The target is a TNase-like domain-containing protein from Micrococcaceae, possibly one domain of a longer chain.

Target sequence: MWWWFTTTQSEKSKSVSSATAVIQHVVDGDTVYVLLEGKGTKVRLLNVSAPEVAHMEIPAQCYGNEATEFLTQKLPKGSIVELDFDVERFDKYGRVLASITYKDEFINESMISSGHATAMKVKPNVKHYEQLRAAQKLAERLKVGLYDPDNGCRCASGRHTAMHE
Starting binder sequence: QLTPAQQMFRELARDLNYFWRLRRQGRGGPEFDRDMEELERLIFEFAQQMERGSVDPELYRRARRIIERMKRRQ

Predicted structure:
């Protein structure tokens, strides 16, 4: 009887909060374009802030192309991924807000632990934030990616730290 | 609210995820890996056809046959 209740609740929670999508391409270090339920859809990675790539007259932030390239190598076209949702499903631009798992790799965490992005807290979507913040602390200690003094960008120096928006 | 194609895709994706978990637990081999590659190819093509608005029902049947064969081996 006790096992029955525990198993039933766990299964229902998982099935309500996720969907499967197919990667079409990576847009930048925290945004991908997918097929979701047969429709082309932009997905913004929850709690991940990658440096921006150049856009119109706005120059690239330090390490922006590197972050985009890293995510592209992780999620090539045709990758079948699981999207994990939090409280709010869409941002004000209409992008789907989700965490991504590919073949049991938590992609949001991989971006941060490798030093290609920073953890970002955006209420109410915070269910993974503390885990991702810990991954950032590890990347800082190991001096990888953004925190590597030899990366040529000085992103860890405070002039192009974190960010934003 | 789901269309029949969307239901089929969700079923295929669920079974694919189950087989990925088995592979990580050490269950695998050449037959399993060959079947996984073909299943992934079929599911990708299914998603492409869904976007174009018309899905060949034979894609679903072929993917289902692979899944049932893989399940029998477990």
């Amino acid at each position: 009887m006790w096992w029955w209740f525990t198993t039933t609740q766990s299964e229902k929670s998982k099935s309500v909060s996720s969907a499967t999508a197919v990667i079409q391409h990576v847009v930048d270090g925290d945004t991908v374009y997918v097929l979701l339920e047969g429709k082309g859809t932009k997905v913004r990675l929850l709690n991940v802030s990658a440096p921006e790539v150049a856009h119109m007259e706005i120059p690239a932030q330090c390490y922006g192309n590197e972050a985009t390239e890293f995510l592209t190598q992780k999620l090539p076209k045709g990758s079948i991924v699981e999207l994990d949702f939090d409280v709010e499903r869409f941002d004000k631009y209409g992008r789907v807000l989700a965490s991504i798992t590919y073949k049991d790799e938590f992609i949001n965490e991989s971006m941060i632990s490798s030093g290609h992005a920073t953890a970002m807290k955006v209420k109410p979507n915070v269910k993974h934030y503390e885990q991702l913040r810990a991954a950032q602390k590890l990347a800082e200690r190991l001096k990888v990616g953004l925190y590597d003094p030899d990366n040529g960008c000085r992103c860890a120096s405070g002039r192009h730290t974190a960010m934003h928006e | 609210q789901l269309t029949p194609a969307q239901q089929m895709f969700r079923e295929l994706a669920r079974d694919l995820n189950y087989f990925w978990r088995l592979r990580r637990q050490g269950r695998g081999g050449p037959e399993f890996d060959r079947d996984m590659e073909e299943l992934e190819r079929l599911i990708f093509e299914f998603a492409q056809q869904m976007e174009r608005g018309s899905v060949d029902p034979e894609l679903y049947r072929r993917a289902r046959r692979i899944i049932e064969r893989m399940k029998r081996r477990q």

Every structure here is modelled, and every effect on binding is a computed prediction; none of it has been measured.

If M50I were adopted in the starting design, which serves as the first reference, would it be worth keeping for binding purposes? No, binding is predicted to decline sharply with it, so the reference stays as it is. M50 sits on the binder's helix 2, where its side chain packs against E37 and G38, two residues in a loop of the target. With isoleucine there, the model settles on no trustworthy pose, so there are no new contacts to compare. A plausible reading is that the long, flexible methionine suits this loop better than a shorter, branched side chain.

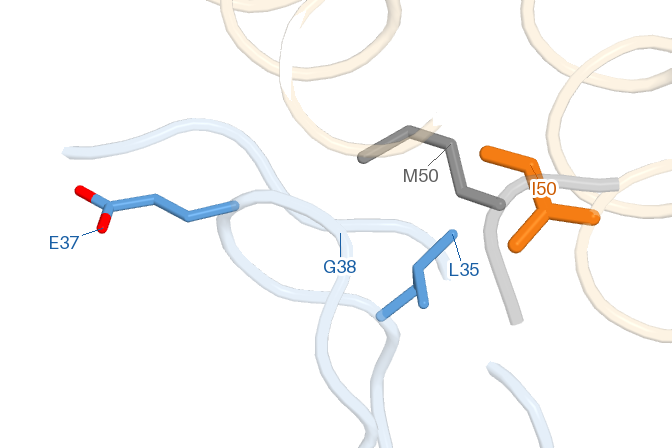
Close-up of M50I, with the old side chain in gray, the new one in orange and target residues L35, E37 and G38 in blue. Here and below, any dashes link polar atoms that lie close in one sampled model; only those that persist from model to model count as bonds in the text.

Would you be able to tell me whether L16M damages the interface between this binder and the target? Yes, binding likely suffers, by a plain margin in the prediction, and the mutation is dropped. L16 is on helix 1 of the binder and packs against I80, a hydrophobic residue in a target strand. The methionine version gives no pose firm enough to read contacts from. Both side chains are hydrophobic, so the loss probably comes from shape: leucine's compact, branched end may simply fit better against I80.

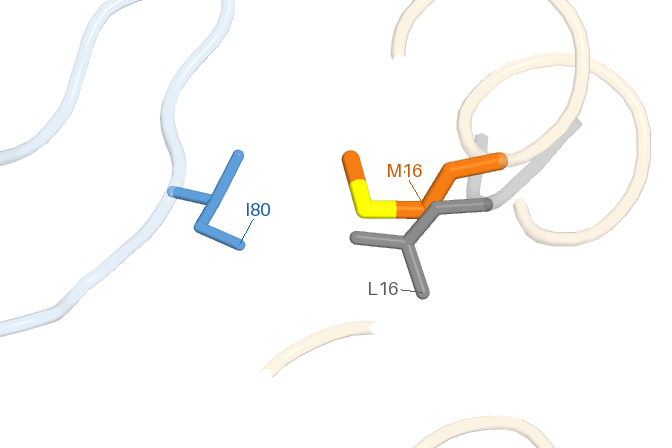
Close-up of L16M, with target residue I80 drawn.

Is the W20D variant a stronger or weaker binder than the reference? Weaker, and by a wide predicted margin; W20 stays. This helix 1 tryptophan lies against K103, in a loop of the target. One might hope that an aspartate would pair with that lysine, since their charges are opposite. Yet the modelled complex has no dependable pose, so no such pairing can be claimed. The likely cost is the broad aromatic surface, which a small charged side chain cannot replace.

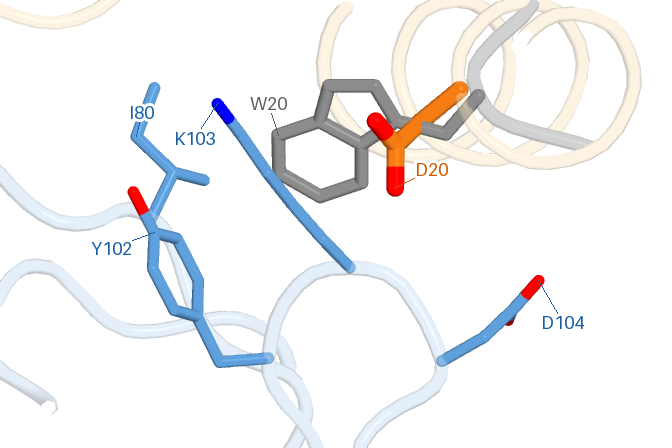
Close-up of W20D, with the variant laid onto the earlier design's pose and target residues I80, Y102, K103 and D104 drawn.

Is complex formation with the target favoured or disfavoured by F44A? Favoured, according to the prediction, by a plain margin, so the variant becomes the new reference and A44 is carried forward. F44, on helix 2, packs against the target's V22, K77 and G78. Alanine keeps only the contact with G78. The binder's R23 also ends up near the target's K103, a pairing of like charges that should not help. The improvement therefore comes despite fewer listed contacts. Perhaps the bulky ring was crowding this spot, and a small side chain lets the helix sit more comfortably beside the glycine.

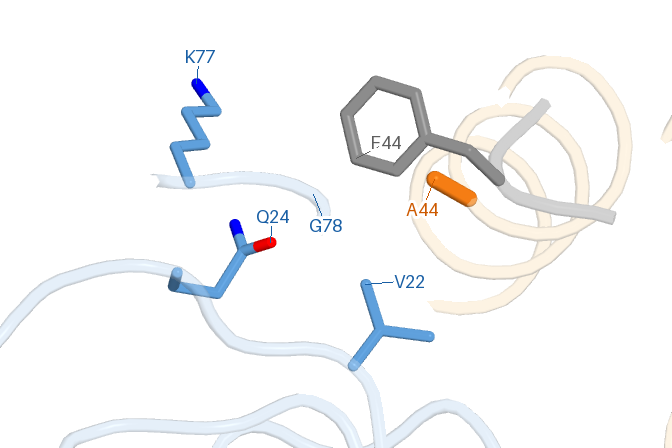
Close-up of F44A, with target residues V22, Q24, K77 and G78 drawn.

Predict the direction in which R10S shifts affinity for the target. Downward; affinity likely drops, and by a lot, so R10 is kept. On helix 1, R10 forms a salt bridge with the target's E37. Serine is short and uncharged, so it cannot form one, and the model finds no reliable pose for the variant. Losing the attraction between opposite charges is the simplest explanation.

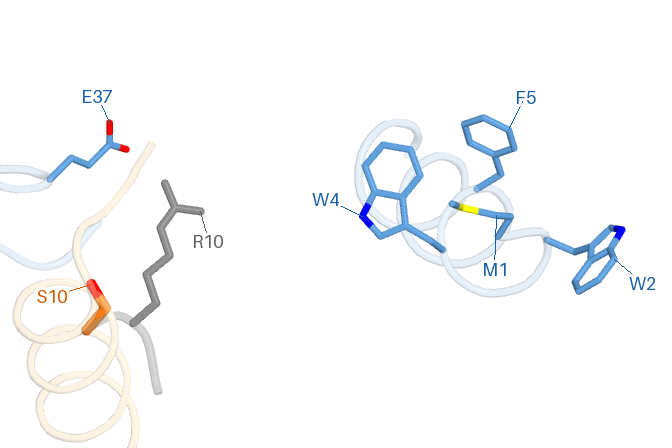
Close-up of R10S, with target residues M1, W2, W4, F5 and E37 drawn.

If A47R were adopted, would it be worth keeping for binding purposes? No, binding is expected to decline heavily with it, and the reference is unchanged. A47 lies on helix 2 and packs against V22 and L35, both hydrophobic and both in target strands. Arginine is much larger and carries a positive charge. No believable pose emerges with it in place. Size and charge probably both count against it, since the alanine's neighbours offer a greasy surface with little to satisfy a charged group.

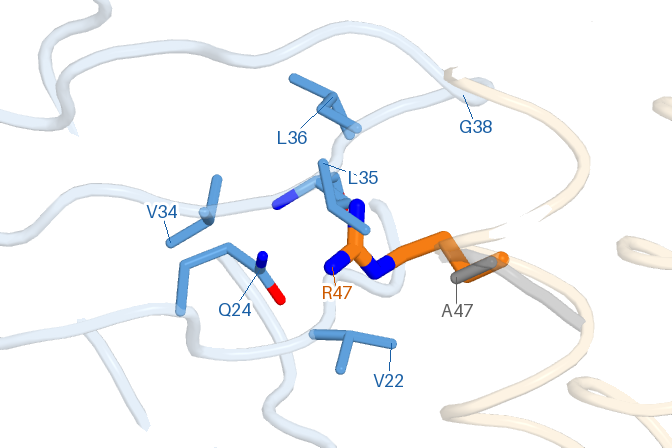
Close-up of A47R, with the variant laid onto the earlier design's pose and target residues V22, Q24, V34, L35, L36 and G38 drawn.

Would you be able to tell me whether E51Q damages the interface between this binder and the target? No, binding likely holds; the prediction puts the variant about level with the reference, which is retained. E51, on helix 2, packs against the target's L35, and Q51 does the same. Glutamine is nearly the same size and still polar but has no charge. The negative charge therefore seems to contribute little here, which makes sense when the neighbour is a leucine.

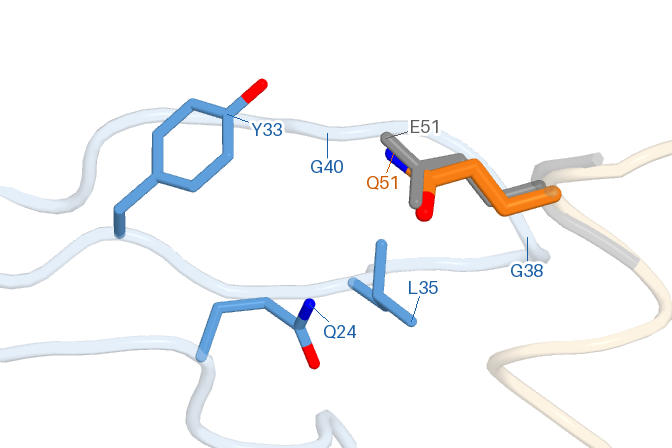
Close-up of E51Q, with target residues Q24, Y33, L35, G38 and G40 drawn.

Is the A44L variant a stronger or weaker binder than the reference? Weaker, and far so in the prediction, so A44 stays. The alanine on helix 2 rests against G78 in a target strand. Leucine puts a larger hydrophobic group back where F44 used to be, and the model no longer produces a pose worth trusting. This fits the idea that the position has little room for bulk, though without a clear pose that remains an inference.

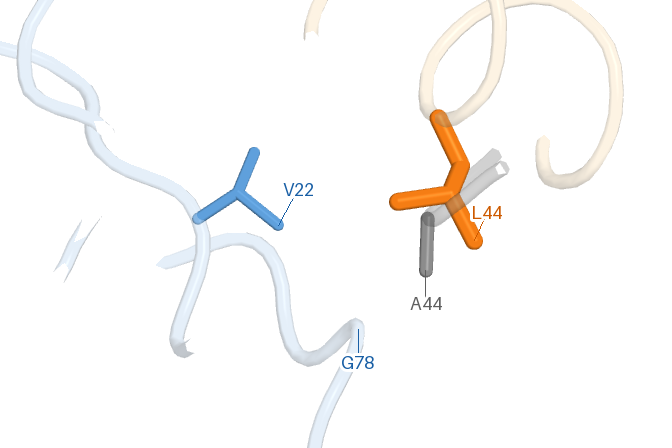
Close-up of A44L, with target residues V22 and G78 drawn.

Is complex formation with the target favoured or disfavoured by E51I? Disfavoured, strongly, by the computed ranking; E51 is kept. As before, E51 packs against the target's L35 from helix 2. An isoleucine might look like a natural partner for a leucine, but the modelled complex loses any definite pose. Set beside E51Q, which holds level, the result suggests that this position tolerates losing its charge but not its polar character or its long, unbranched shape. The two variants do not separate those last two possibilities.

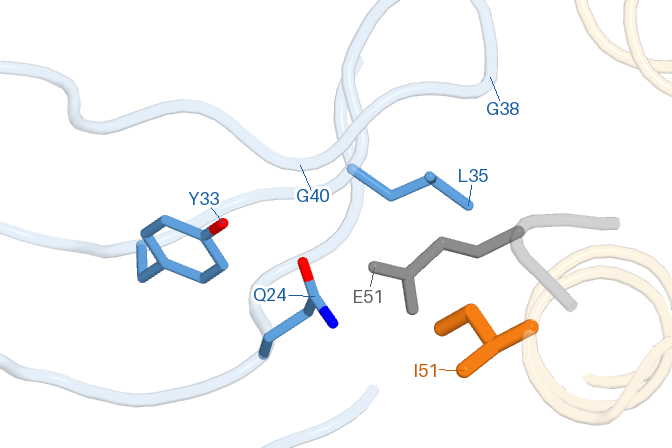
Close-up of E51I, with target residues Q24, Y33, L35, G38 and G40 drawn.

Predict the direction in which L16P shifts affinity for the target. Downward; affinity likely drops a long way, and L16 remains. The leucine packs against the target's I80 from within helix 1. Proline is poorly tolerated inside a helix because it lacks the backbone hydrogen that helices use for bonding. The damage may thus reach beyond one side chain to the helix that carries much of the interface. No secure pose is predicted, so the contacts cannot confirm this.

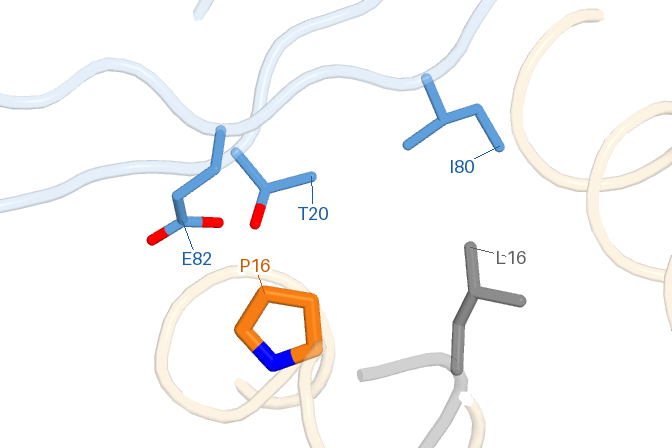
Close-up of L16P, with the variant laid onto the earlier design's pose and target residues T20, I80 and E82 drawn.

If N17I were adopted, would it be worth keeping for binding purposes? Yes, binding is predicted to improve with it by a plain margin, so the reference now carries I17 as well as A44. N17, on helix 1, makes a hydrogen bond to the target's T20. Isoleucine gives that up and packs against E82, in a target strand, while the binder's E51 now also packs against the target's G38. Trading a polar side chain for a hydrophobic one may pay by shielding more greasy surface from water, although contact with a glutamate is not an obvious source of gain.

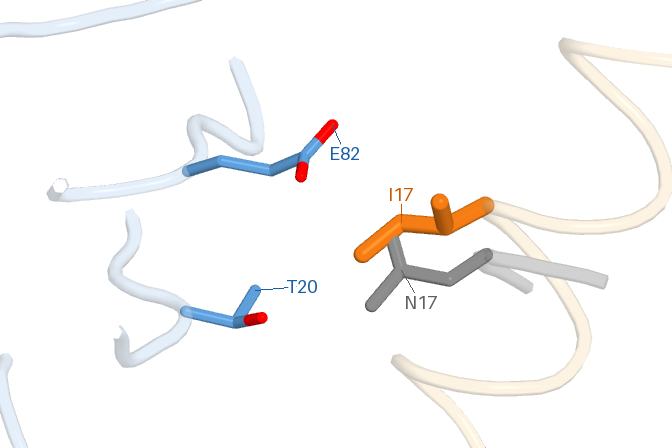
Close-up of N17I, with target residues T20 and E82 drawn.

Would you be able to tell me whether A44L, now tried alongside I17, damages the interface between this binder and the target? Yes, binding likely suffers, and severely, so alanine is kept again. This time there is a pose to inspect. L44 packs against V22 and G78 of the target, where A44 touches only G78, and the binder's R21 gains a salt bridge with the target's E82. In exchange, the binder's F9 and A47 both lose their packing on V22, and its Q48 loses a hydrogen bond to the target's Q24. The larger side chain seems to win its own contact with V22 at its neighbours' expense.

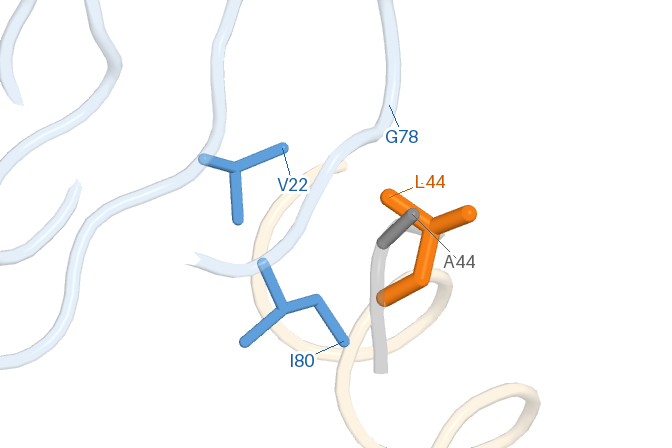
Close-up of A44L in the design carrying I17, with target residues V22, G78 and I80 drawn.

Is the I17L variant a stronger or weaker binder than the reference? Weaker, by a large predicted margin; I17 stays. Both side chains are hydrophobic and of the same size, and both pack against the target's E82 from helix 1. The listed contacts therefore do not explain the result. What differs is where the side chain branches, so shape may matter here, but that is only a guess. The lesson is that being hydrophobic is not enough at this position.

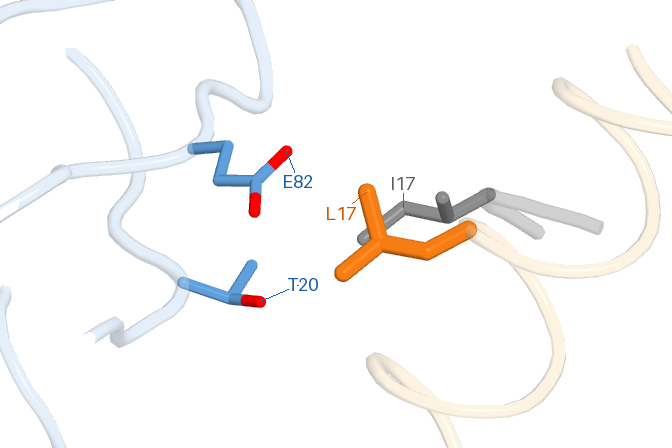
Close-up of I17L, with target residues T20 and E82 drawn.

Is complex formation with the target favoured or disfavoured by R10H? Disfavoured, and strongly, in the prediction, so the arginine is retained. R10 holds its salt bridge with the target's E37 from helix 1. Histidine is shorter and mostly uncharged at neutral pH, and the model offers no convincing pose with it. Like serine before it, histidine lacks arginine's reach and lasting positive charge, which are probably what this position needs.

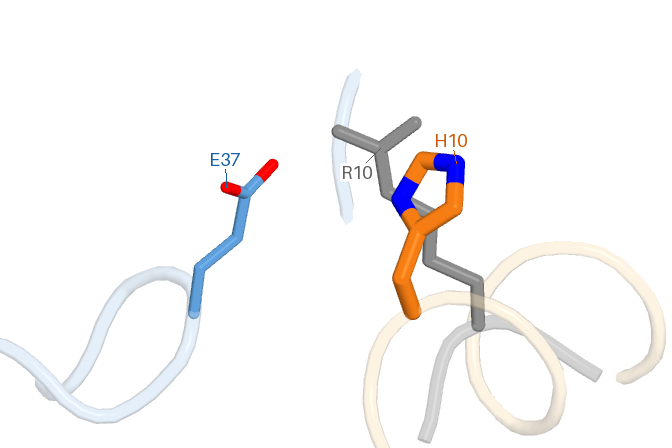
Close-up of R10H, with target residue E37 drawn.

Predict the direction in which E40V shifts affinity for the target. Neither direction; affinity is likely unchanged, and E40 stays in the reference. From helix 2, E40 packs against the target's I80 and forms a salt bridge with its K103. Valine cannot form that bridge and makes only slight contact with G78 and I80. That the prediction barely moves suggests the salt bridge adds little in this pose, perhaps because pulling charged groups out of water offsets what they gain by pairing.

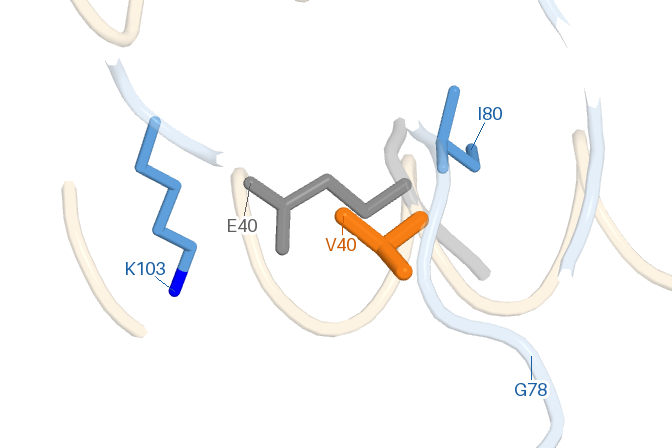
Close-up of E40V, with target residues G78, I80 and K103 drawn.

If L2M were adopted, would it be worth keeping for binding purposes? Not especially; binding is predicted to barely change, and the reference keeps L2. This residue lies in the loop near the start of the binder and grazes the target's E37. Methionine, also hydrophobic, has no lasting contact with the target at all. So little rests on this side chain that exchanging it has little to disturb.

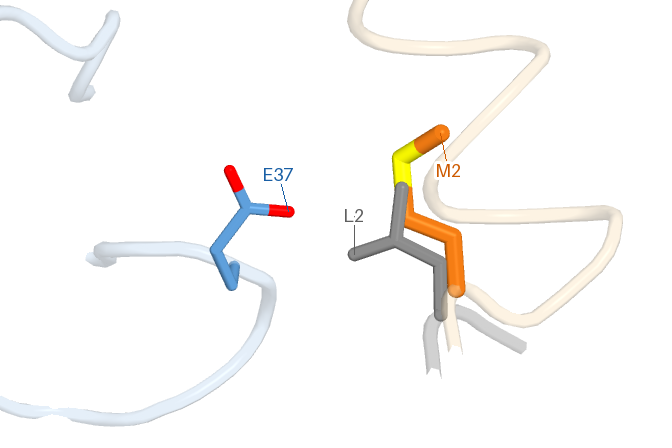
Close-up of L2M, with target residue E37 drawn.

Would you be able to tell me whether M50S damages the interface between this binder and the target? Yes, binding likely suffers badly, and M50 is kept. The methionine still packs against E37 and G38 of the target from helix 2. Serine is small and polar, and the modelled variant has no pose that can be relied on. Isoleucine failed here in the predictions too, so the two results together point to methionine's length, which neither replacement has.

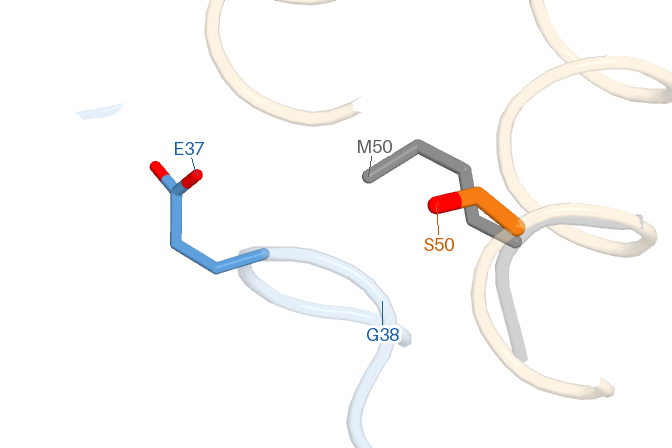
Close-up of M50S, with the variant laid onto the earlier design's pose and target residues E37 and G38 drawn.

Is the W20F variant a stronger or weaker binder than the reference? Stronger, by a wide predicted margin, so F20 joins A44 and I17 in the new reference. W20 packs against the target's I80, Y102 and K103; the smaller F20 keeps Y102 and K103. Around it, the binder's R21 gains a salt bridge with the target's E82. E40 gives up its salt bridge with K103 and instead hydrogen-bonds to Y102 and to the backbone of I80. Phenylalanine keeps an aromatic face while taking less space, which may be what lets these neighbours settle into new contacts.

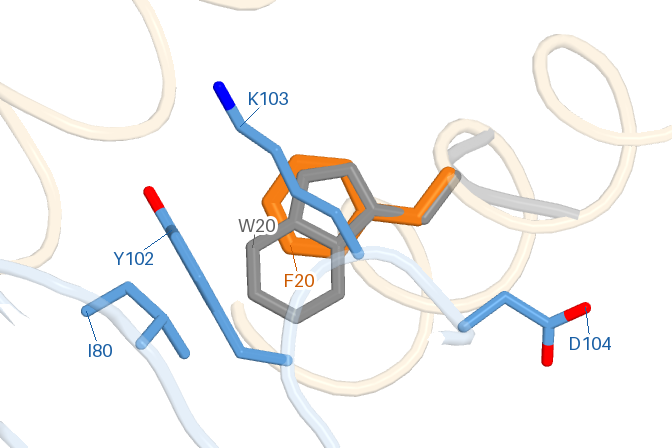
Close-up of W20F, with the old binder laid onto the new pose and target residues I80, Y102, K103 and D104 drawn.

Is complex formation with the target favoured or disfavoured by E40Y? Disfavoured, and heavily, by the prediction, so E40 is kept. In the reference, E40 packs against the target's I80 and Y102 and hydrogen-bonds to Y102 and to the backbone of I80. Y40 keeps the backbone bond and the packing on I80, and adds packing on K103, but the whole pose shifts. The binder's F9 loses T20, F20 loses Y102 and A44 loses G78. New contacts appear, including salt bridges from R23 to the target's D104 and from R24 to its E82, but they do not seem to make up for this. Tyrosine's bulk is the likely cause.

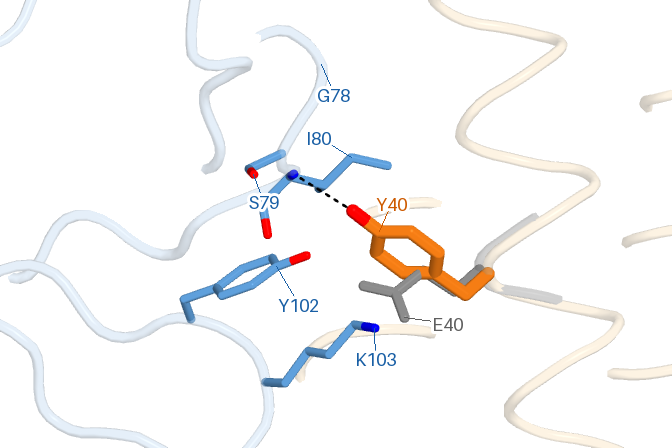
Close-up of E40Y, with the old binder laid onto the new pose and target residues G78, S79, I80, Y102 and K103 drawn.

The best design overall is therefore the starting binder with F44A, N17I and W20F, predicted to bind far better than the start.

Final binder sequence: QLTPAQQMFRELARDLIYFFRLRRQGRGGPEFDRDMEELERLIAEFAQQMERGSVDPELYRRARRIIERMKRRQ

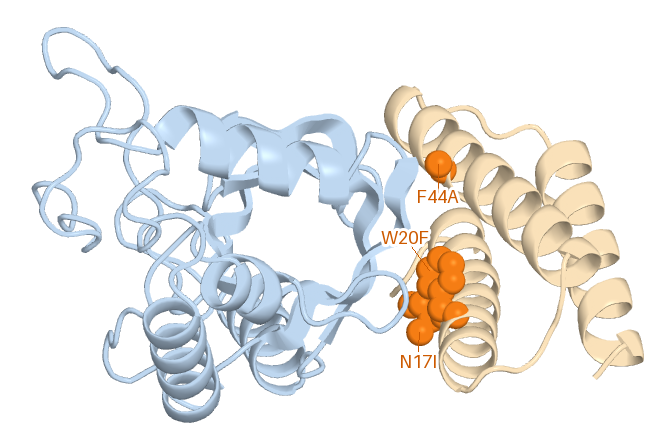
The whole final complex, with the target in pale blue, the binder in pale orange and the side chains that differ from the start as orange spheres.

What does this target want from a binder, as far as the predictions go? They favor two helices laid over its strands, with hydrophobic side chains facing T20, V22 and I80. On helix 1, L16 should stay leucine against I80, since methionine and proline both lose ground. Position 17 favors isoleucine over asparagine, and leucine is no substitute. Position 20 wants an aromatic side chain beside Y102 and K103, with phenylalanine preferred to tryptophan and aspartate to be avoided. R10 should keep its long, positively charged side chain facing E37.

On helix 2, small is favored where the helix runs close to the strands: alanine at 44, beside G78, rather than phenylalanine or leucine, and alanine at 47 rather than arginine. M50 appears to need its length near E37 and G38. Position 51 accepts glutamate or glutamine but not isoleucine. At position 40, valine matched glutamate while W20 was present, but it was not retested beside F20, where glutamate makes new hydrogen bonds; tyrosine there is best avoided. L2 matters little.

Two broader cautions follow. More contact does not guarantee a better prediction, as A44L shows, and a similar side chain is not always a safe swap, as I17L shows.